Designing a minibinder against Coxiella burnetii oligoribonuclease

An arginine stands out at this site on oligoribonuclease from Coxiella burnetii, an enzyme that degrades very short RNAs. It comes from a distant stretch of the chain and lies beside a helix whose exposed face mixes hydrophobic side chains with glutamates and a lysine.

The target sequence is: MDFSDDNLIWLDLEMTGLDPERDRIIEIATIVTNSHLDILAEGPAFAIHQPDKLLTAMDNWNTSHHTASGLLERVKNSSVDEVEAETLTLAFLEKYVSAGKSPLCGNSVCQDRRFLSRYMPRLNQFFHYRHLDVTTLKILAQRWAPQIAAAHIKESQHLALQDIRDSIEELRYYRAHLLNLSK

The starting design, a helical minibinder of 77 residues, is: SFAREILNNRELLTALSEAMDAYYAFKKRKGGFDESHLDEFADELREKLREKFGKRLSPEEIEKVLEFAMKVVRRLQ

In silico complex, binder last:
């Protein structure tokens, strides 16, 4: 039985841009690990349908990267909307952890939190208000142990499920090389 | 929409969770999933939902969860 209130929910969103008031979520994925970072289950990854006008209004960076990753085509072909993606994500997560127990885990998750609060409020409420943000450790590694930071090679593919796997691996890397666990 | 009803009702959310578990179990058992499996899976899922939730959800609610799950399964193909 993999259910535990100590389990960690890892989340990544892809968006049309950086402003939750003007931009929309176009992909969501989640992974659940135990507290030791063993993956218990990978959740569904959804490309979320958005109107063509919104997609053509993306800046060059977003258009280029989402075209190259294949996400833009999946979004155009998807018939899953935000509420359906939210509902199915919650149906997955409830099998592994109680509402309100897991922090929001990932990289730079403050941005994801802003979009969740606006567009997926029930999913947003399912997380504890705290974050487990791997970018905090990245920032510290770059300043305190630049050789350790430079040895970790990470190339984002801008696909939510793979980016989550990369975040988990990044935290495992810092656990092994940056953090001085008990002597 | 019915998605919003599911979000606001714990029994509906649990039923949907069971439906998605059933889909992945079916897919694993068959070695994949395509359009030829839709009717067989729908029949199997309906029976499972009635057996497991027949005392907690109305027949109408069970059919709505089934329809929603089948809509999702078709979209995942």
């Amino acid at each position: 039985m993999d259910f535990s209130d100590d389990n960690l929910i890892w989340l990544d969103l892809e968006m049309t841009g950086l402003d939750p008031e003007r931009d929309r979520i176009i992909e969501i994925a989640t992974i659940v690990t135990n507290s030791h970072l063993d993956i218990l289950a990978e959740g569904p990854a959804f490309a979320i349908h958005q109107p063509d006008k919104l997609l053509t209004a993306m800046d060059n960076w977003n258009t280029s990267h989402h075209t190259a990753s294949g996400l833009l085509e999946r979004v155009k072909n998807s018939s899953v909307d935000e509420v359906e993606a939210e509902t199915l994500t919650l149906a997955f997560l409830e099998k592994y952890v109680s509402a309100g127990k897991s922090p929001l885990c990932g990289n730079s998750v403050c941005q994801d939190r802003r979009f969740l609060s606006r567009y997926m409020p029930r999913l947003n409420q399912f997380f504890h208000y705290r974050h487990l943000d791997v970018t905090t450790l990245k920032i510290l590694a770059q300043r305190w142990a630049p050789q350790i930071a430079a040895a970790h090679i990470k190339e984002s593919q801008h696909l939510a499920l793979q980016d989550i796997r990369d975040s988990i691996e990044e935290l495992r890397y810092y656990r092994a090389h940056l953090l001085n666990l008990s002597k | 929409s019915f998605a919003r009803e599911i979000l606001n009702n714990r029994e509906l959310l649990t039923a949907l969770s069971e439906a998605m578990d059933a889909y992945y179990a079916f897919k694993k058992r068959k070695g994949g999933f395509d359009e030829s499996h839709l009717d067989e899976f729908a029949d199997e899922l309906r029976e499972k939902l009635r057996e497991k939730f027949g005392k907690r959800l109305s027949p109408e609610e069970i059919e709505k969860v089934l329809e929603f799950a089948m809509k999702v399964v078709r979209r995942l193909q």

All structures and changes in binding described here come from computation, not experiment.

That arginine is the target's Arg122, and the neighbouring helix presents residues from Val83 to Lys95. The binder's first helix meets Val83, Thr87 and Arg122, its second lies across Leu88, Ala91, Glu94 and Lys95, and its fourth covers Glu84 and Leu88. Each step makes one or more mutations in the parent, the best design so far.

What happens with L13R/D21Q/Y24I, all in the binder's second helix? The design ranks worse, and the parent stays. In the parent, Leu13 rests against the target's Leu90, Ala91 and Glu94, Asp21 forms a salt bridge with the target's Lys95, and Tyr24 has no consistent contact. The variant cannot be placed reliably on the target. Putting a charge on a hydrophobic patch and removing an ion pair are both plausible costs, but their effects cannot be separated.

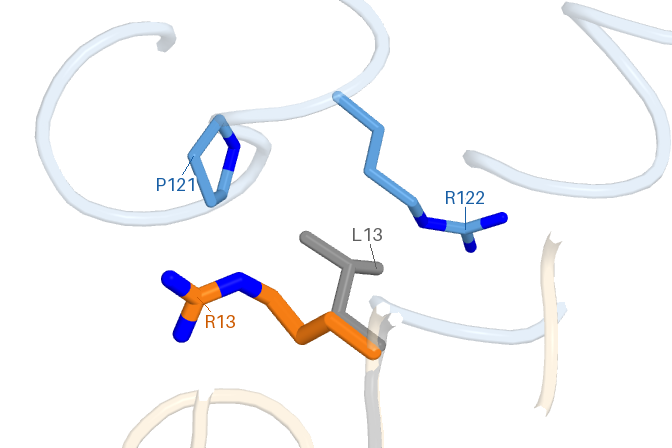
L13R near the target's Pro121 and Arg122, with the old binder laid onto the new pose, the old side chain in gray, the new one in orange and target residues in blue. Only one of the repeated predictions is pictured each time, with dashes for its possible hydrogen bonds; a bond that most other predictions lack is treated as absent in the text.

How does S17N fare alone, in the same helix? It is predicted to be damaging and is dropped. The binder's Ser17 sits against the target's Ala91 and hydrogen-bonds to its backbone, whereas the asparagine variant has no dependable binding geometry. Reaching another helix's backbone requires a close approach, so there is probably little room for a larger side chain.

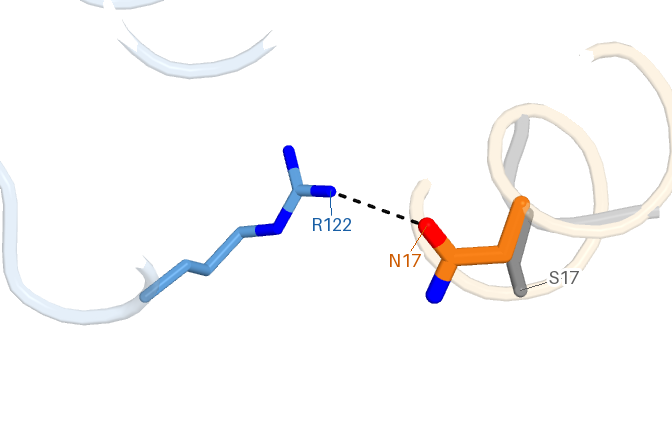
S17N and the target's Arg122, with the old binder superimposed on the new pose.

What about A3N/V72R, in the first and fourth helices? This pair underperforms in silico and is discarded. The parent's Ala3 fits against the target's Val83 and Glu84, with a backbone hydrogen bond to Thr87, while its Val72 touches the target's Leu88. Both small nonpolar residues become larger and polar, and the model no longer settles on a clear complex. Either mutation could be responsible.

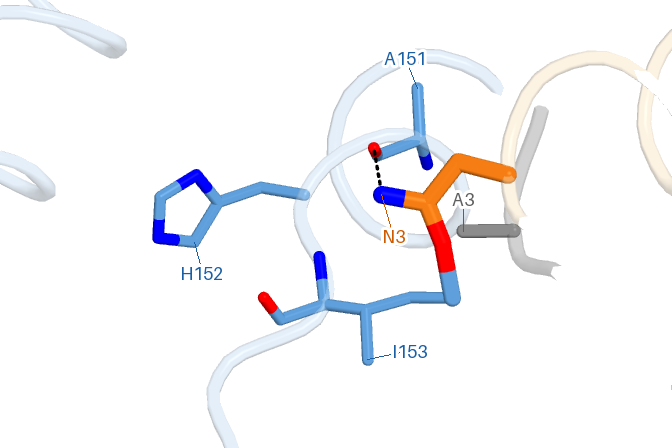
A3N with the target's Ala151, His152 and Ile153, the old binder overlaid on the new pose.

What does L13Y do in the second helix? It is predicted to bind worse, so leucine remains. No trustworthy arrangement replaces the leucine's packing on the target's Leu90, Ala91 and Glu94. Because this mutation comes alone, it shows that binder position 13 is itself sensitive. A rigid ring with a polar tip may fit this patch less well than a compact aliphatic group.

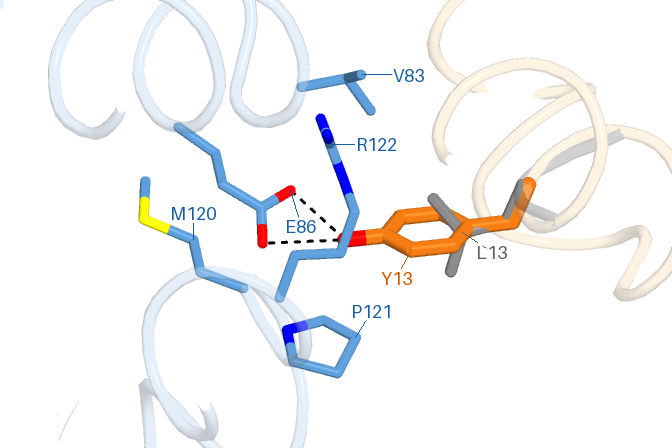
L13Y with the target's Val83, Glu86, Met120, Pro121 and Arg122, the old binder laid onto the new pose.

How does K71R, in the fourth helix, compare? It ranks about the same, and the parent is retained. The binder's Lys71 pairs with the target's Glu84, but the arginine finds no lasting partner. Hydrogen bonds from the binder's Ala3 to the target's Thr87, and from the binder's Arg75 to the target's Ser79, also disappear. These polar contacts seem dispensable, and Arg75 already offers Glu84 another positive charge.

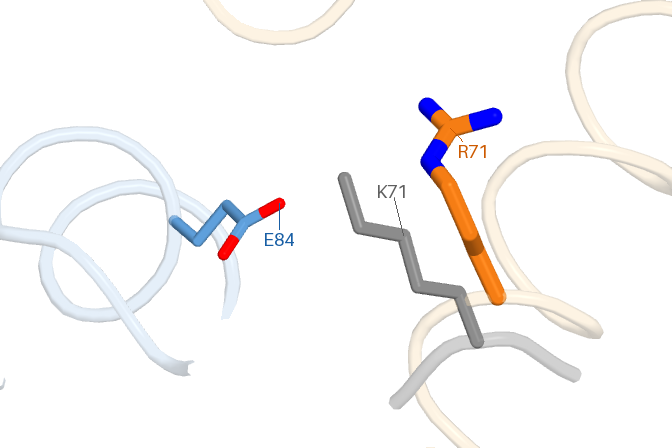
K71R beside the target's Glu84.

What follows from S17D/V72E, in the second and fourth helices? The variant ranks worse and is set aside. Carboxylates replace the serine that bonds to the target's Ala91 backbone and the valine that meets the target's Leu88, leaving the binder's placement uncertain. A charged aspartate cannot donate a hydrogen bond as serine does, and glutamate is a poor partner for leucine, so either could contribute.

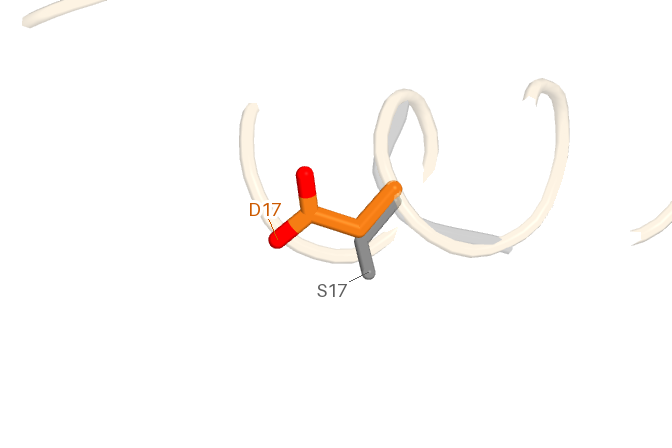
S17D with the old binder superimposed on the new pose and no target residue near enough to draw.

And M20L/F68Y, in those same two helices? This design is predicted to bind far better and becomes the parent. The binder's Met20 lies against the target's Leu88, while the new Leu20 only grazes Leu88 and Ala91. At binder position 68, phenylalanine's packing on the target's Glu84 and Leu88 gives way to a tyrosine hydrogen bond with Glu84. The binder's Leu16 also leaves Leu88, and its Arg75 loses some contact with the target's Ser79.

The contacts alone do not explain so large a gain. Leucine is less flexible than methionine and might steady the helices, and tyrosine adds a polar link, but this step isolates neither.

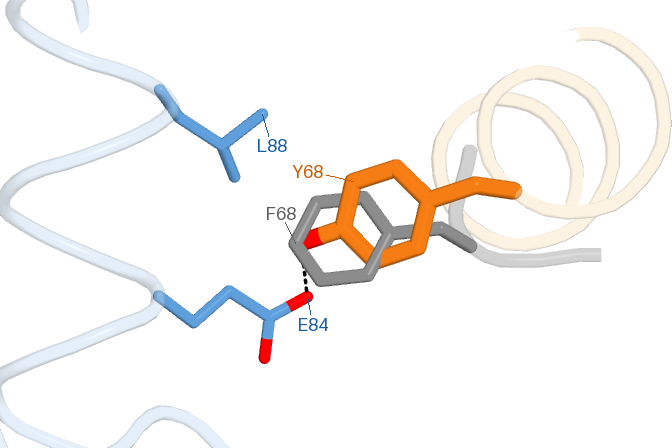
F68Y with the target's Glu84 and Leu88.

Where does L7A/T14D/Y68F lead, spread over the first, second and fourth helices? It ranks far worse, leaving the parent in place. The parent's Leu7 nestles among the target's Glu86, Thr87 and Arg122, while its Thr14 and Tyr68 hydrogen-bond to the target's Glu94 and Glu84, respectively. The variant has no convincing docked position. Alanine probably leaves a gap and aspartate may repel Glu94, although the loss cannot be assigned to one mutation.

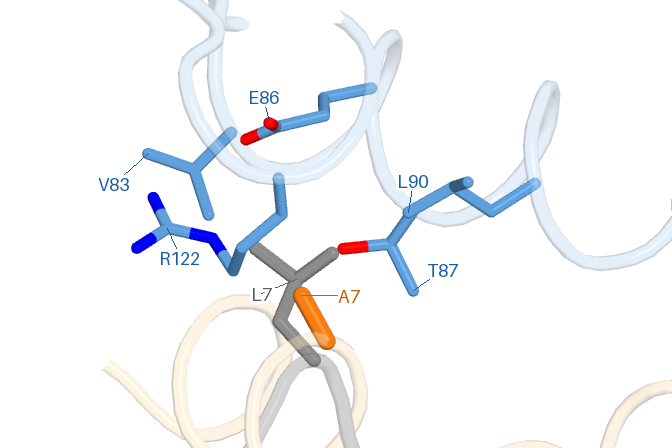
L7A with the target's Val83, Glu86, Thr87, Leu90 and Arg122.

What is the effect of L7E/S17K, in the first and second helices? It is predicted to be severely damaging and is not kept. The modelled complex is too uncertain to show new contacts, but the parent suggests two difficulties. Glutamate at binder position 7 would approach the target's like-charged Glu86, and a long lysine would have to fit where serine lies close against the target's Ala91 and Glu94.

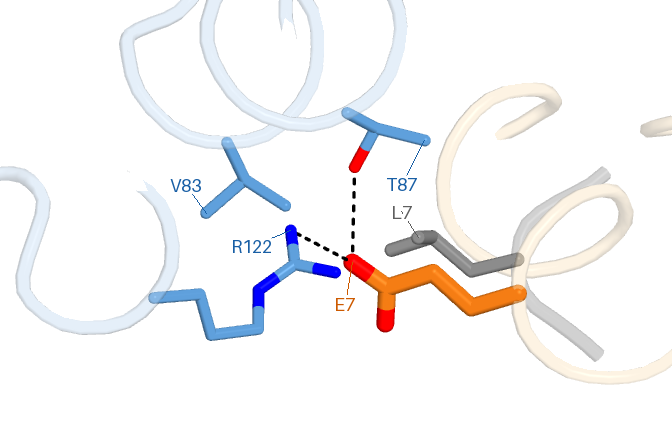
L7E with the target's Val83, Thr87 and Arg122, the old binder overlaid on the new pose.

Does removing a methyl group from the second helix with T14S matter? The design ranks slightly better and becomes the parent. Threonine bonds to the target's Glu94 through both backbone and side chain, and serine keeps only the backbone bond in this model. Meanwhile, the binder's Glu18 gains a salt bridge with the target's Lys95. The small benefit may reflect a subtle adjustment of the helix.

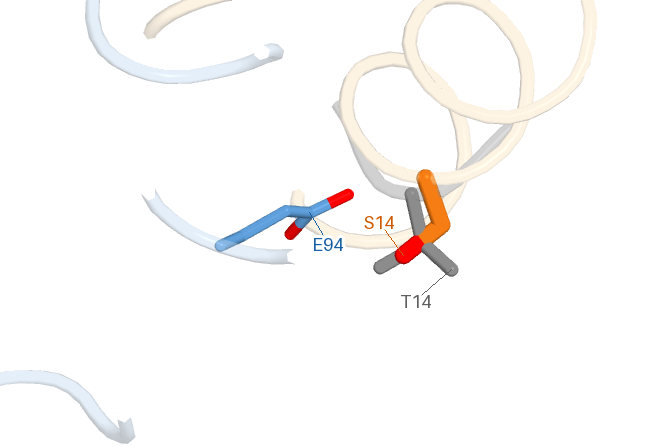
T14S next to the target's Glu94.

What comes of L7R/N8D/L38F, two mutations in the first helix and one in the third? The combination outperforms the parent in silico, and all three are carried forward. The binder's Arg7 preserves leucine's packing on the target's Glu86, Thr87 and Arg122 and adds a salt bridge to Glu86. The binder's Asn8 only brushes Arg122, whereas Asp8 forms a salt bridge with it. Binder position 38 has no steady contact before or after, and the bridge from Glu18 to the target's Lys95 is lost.

Arg7 does bring a positive charge near the target's Arg122, which the neighbouring Asp8 may offset. Matching a pair of opposite charges is a reasonable explanation, though none of these mutations is tested alone.

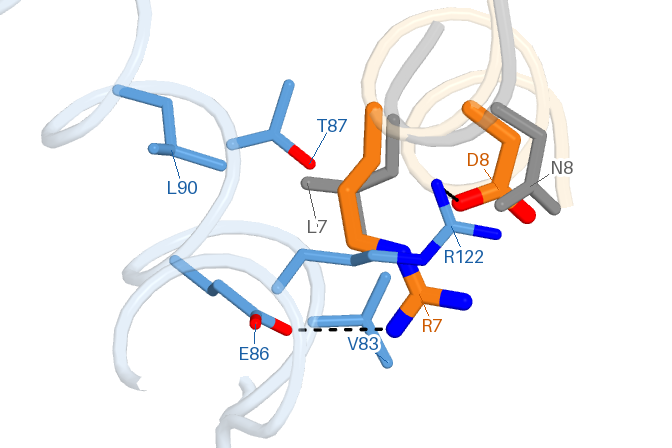
L7R and N8D with the target's Val83, Glu86, Thr87, Leu90 and Arg122.

How does the design respond to S14I/Y68F, in the second and fourth helices? The pair is predicted to be tolerated, with no clear gain, so the parent stands. In this parent, Ser14 hydrogen-bonds to the target's Glu94, and isoleucine gives up that contact. Phenylalanine loses tyrosine's bond to the target's Glu84 but still leans on that residue and also reaches Leu88. Packing shifts a little elsewhere. Neither hydrogen bond appears essential, which cautions against crediting tyrosine for the earlier large gain.

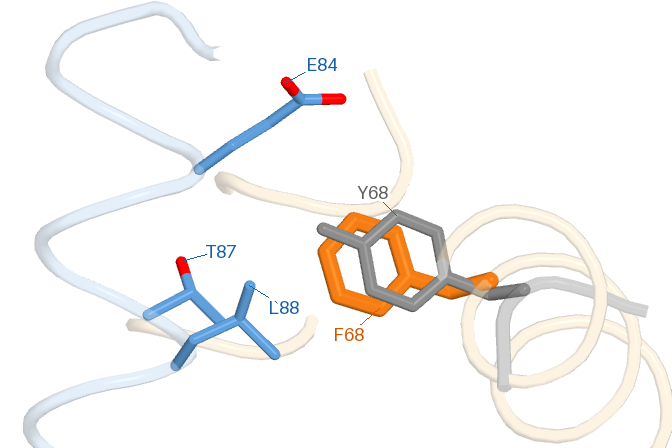
Y68F with the target's Glu84, Thr87 and Leu88.

What about A3L/D8G, both in the first helix? The variant is predicted to bind far worse and is dropped. Leucine adds bulk where the parent's Ala3 lies close to the target's Glu84 and Thr87, and glycine removes the carboxylate that pairs with the target's Arg122. No reliable complex emerges. Crowding, the missing salt bridge and glycine's tendency to loosen helices are all possible causes.

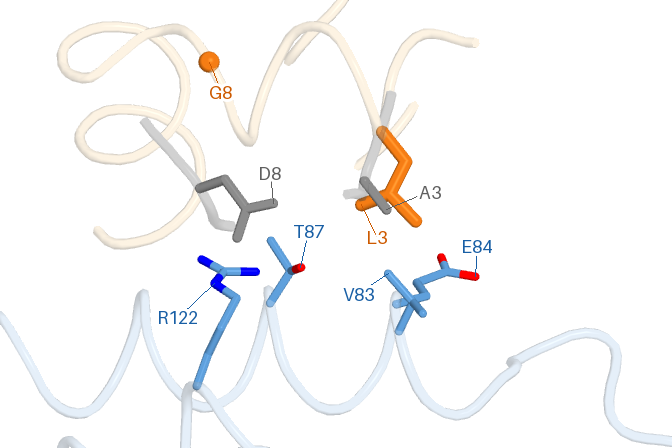
A3L and D8G with the target's Val83, Glu84, Thr87 and Arg122.

What does K28E/F38L/Y68F change, across the second, third and fourth helices? It ranks about level with the parent, which is kept. Binder positions 28 and 38 make no consistent target contact in either form. Phe68 again trades the hydrogen bond to the target's Glu84 for contact with Leu88. The binder's Ala3 and Arg7 replace its Arg4 against the target's Val83, and its Ser17 slips off the target's Glu94. The result suggests that either ring serves at position 68, and that Phe38 contributes little.

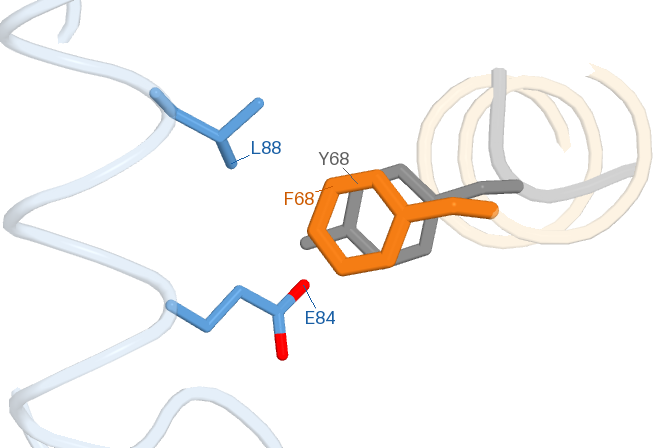
Y68F with the target's Glu84 and Leu88.

The best design overall carries L7R/N8D/T14S/M20L/L38F/F68Y. It ranks far better than the start, and its modelled interface is moderately confident.

Its sequence is: SFAREIRDNRELLSALSEALDAYYAFKKRKGGFDESHFDEFADELREKLREKFGKRLSPEEIEKVLEYAMKVVRRLQ

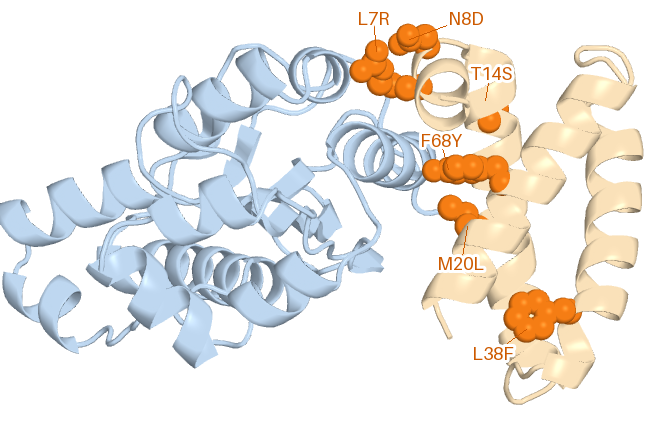
The whole final complex, with the target in pale blue, the binder in pale orange and side chains that differ from the start as orange spheres.

The predictions favor a binder that lies close along the target helix. That means small residues at the tightest approaches, with the binder's Ala3 by the target's Glu84 and Thr87 and its Ser17 at the backbone of the target's Ala91. It also means compact hydrophobic residues, with the binder's Leu13 and Leu16 around the target's Ala91 and its Val72 on the target's Leu88. The evidence is most direct for Leu13 and Ser17, each of which is mutated alone.

Around this core, the predictions favor complementary charges. The binder's Arg7 and Asp8 face the target's Glu86 and Arg122, its Asp21 faces Lys95, and its Arg75 faces Glu84. Leucine at binder position 20 with an aromatic ring at 68 belongs to the best-ranked designs, serine has a slight edge over threonine at 14, and positions 28, 38 and 71 appear forgiving. Avoid larger or charged residues at binder positions 13 and 17. On the weaker evidence of combined mutations, also avoid bulk at 3, alanine or glutamate at 7, glycine at 8 and a charge at 72.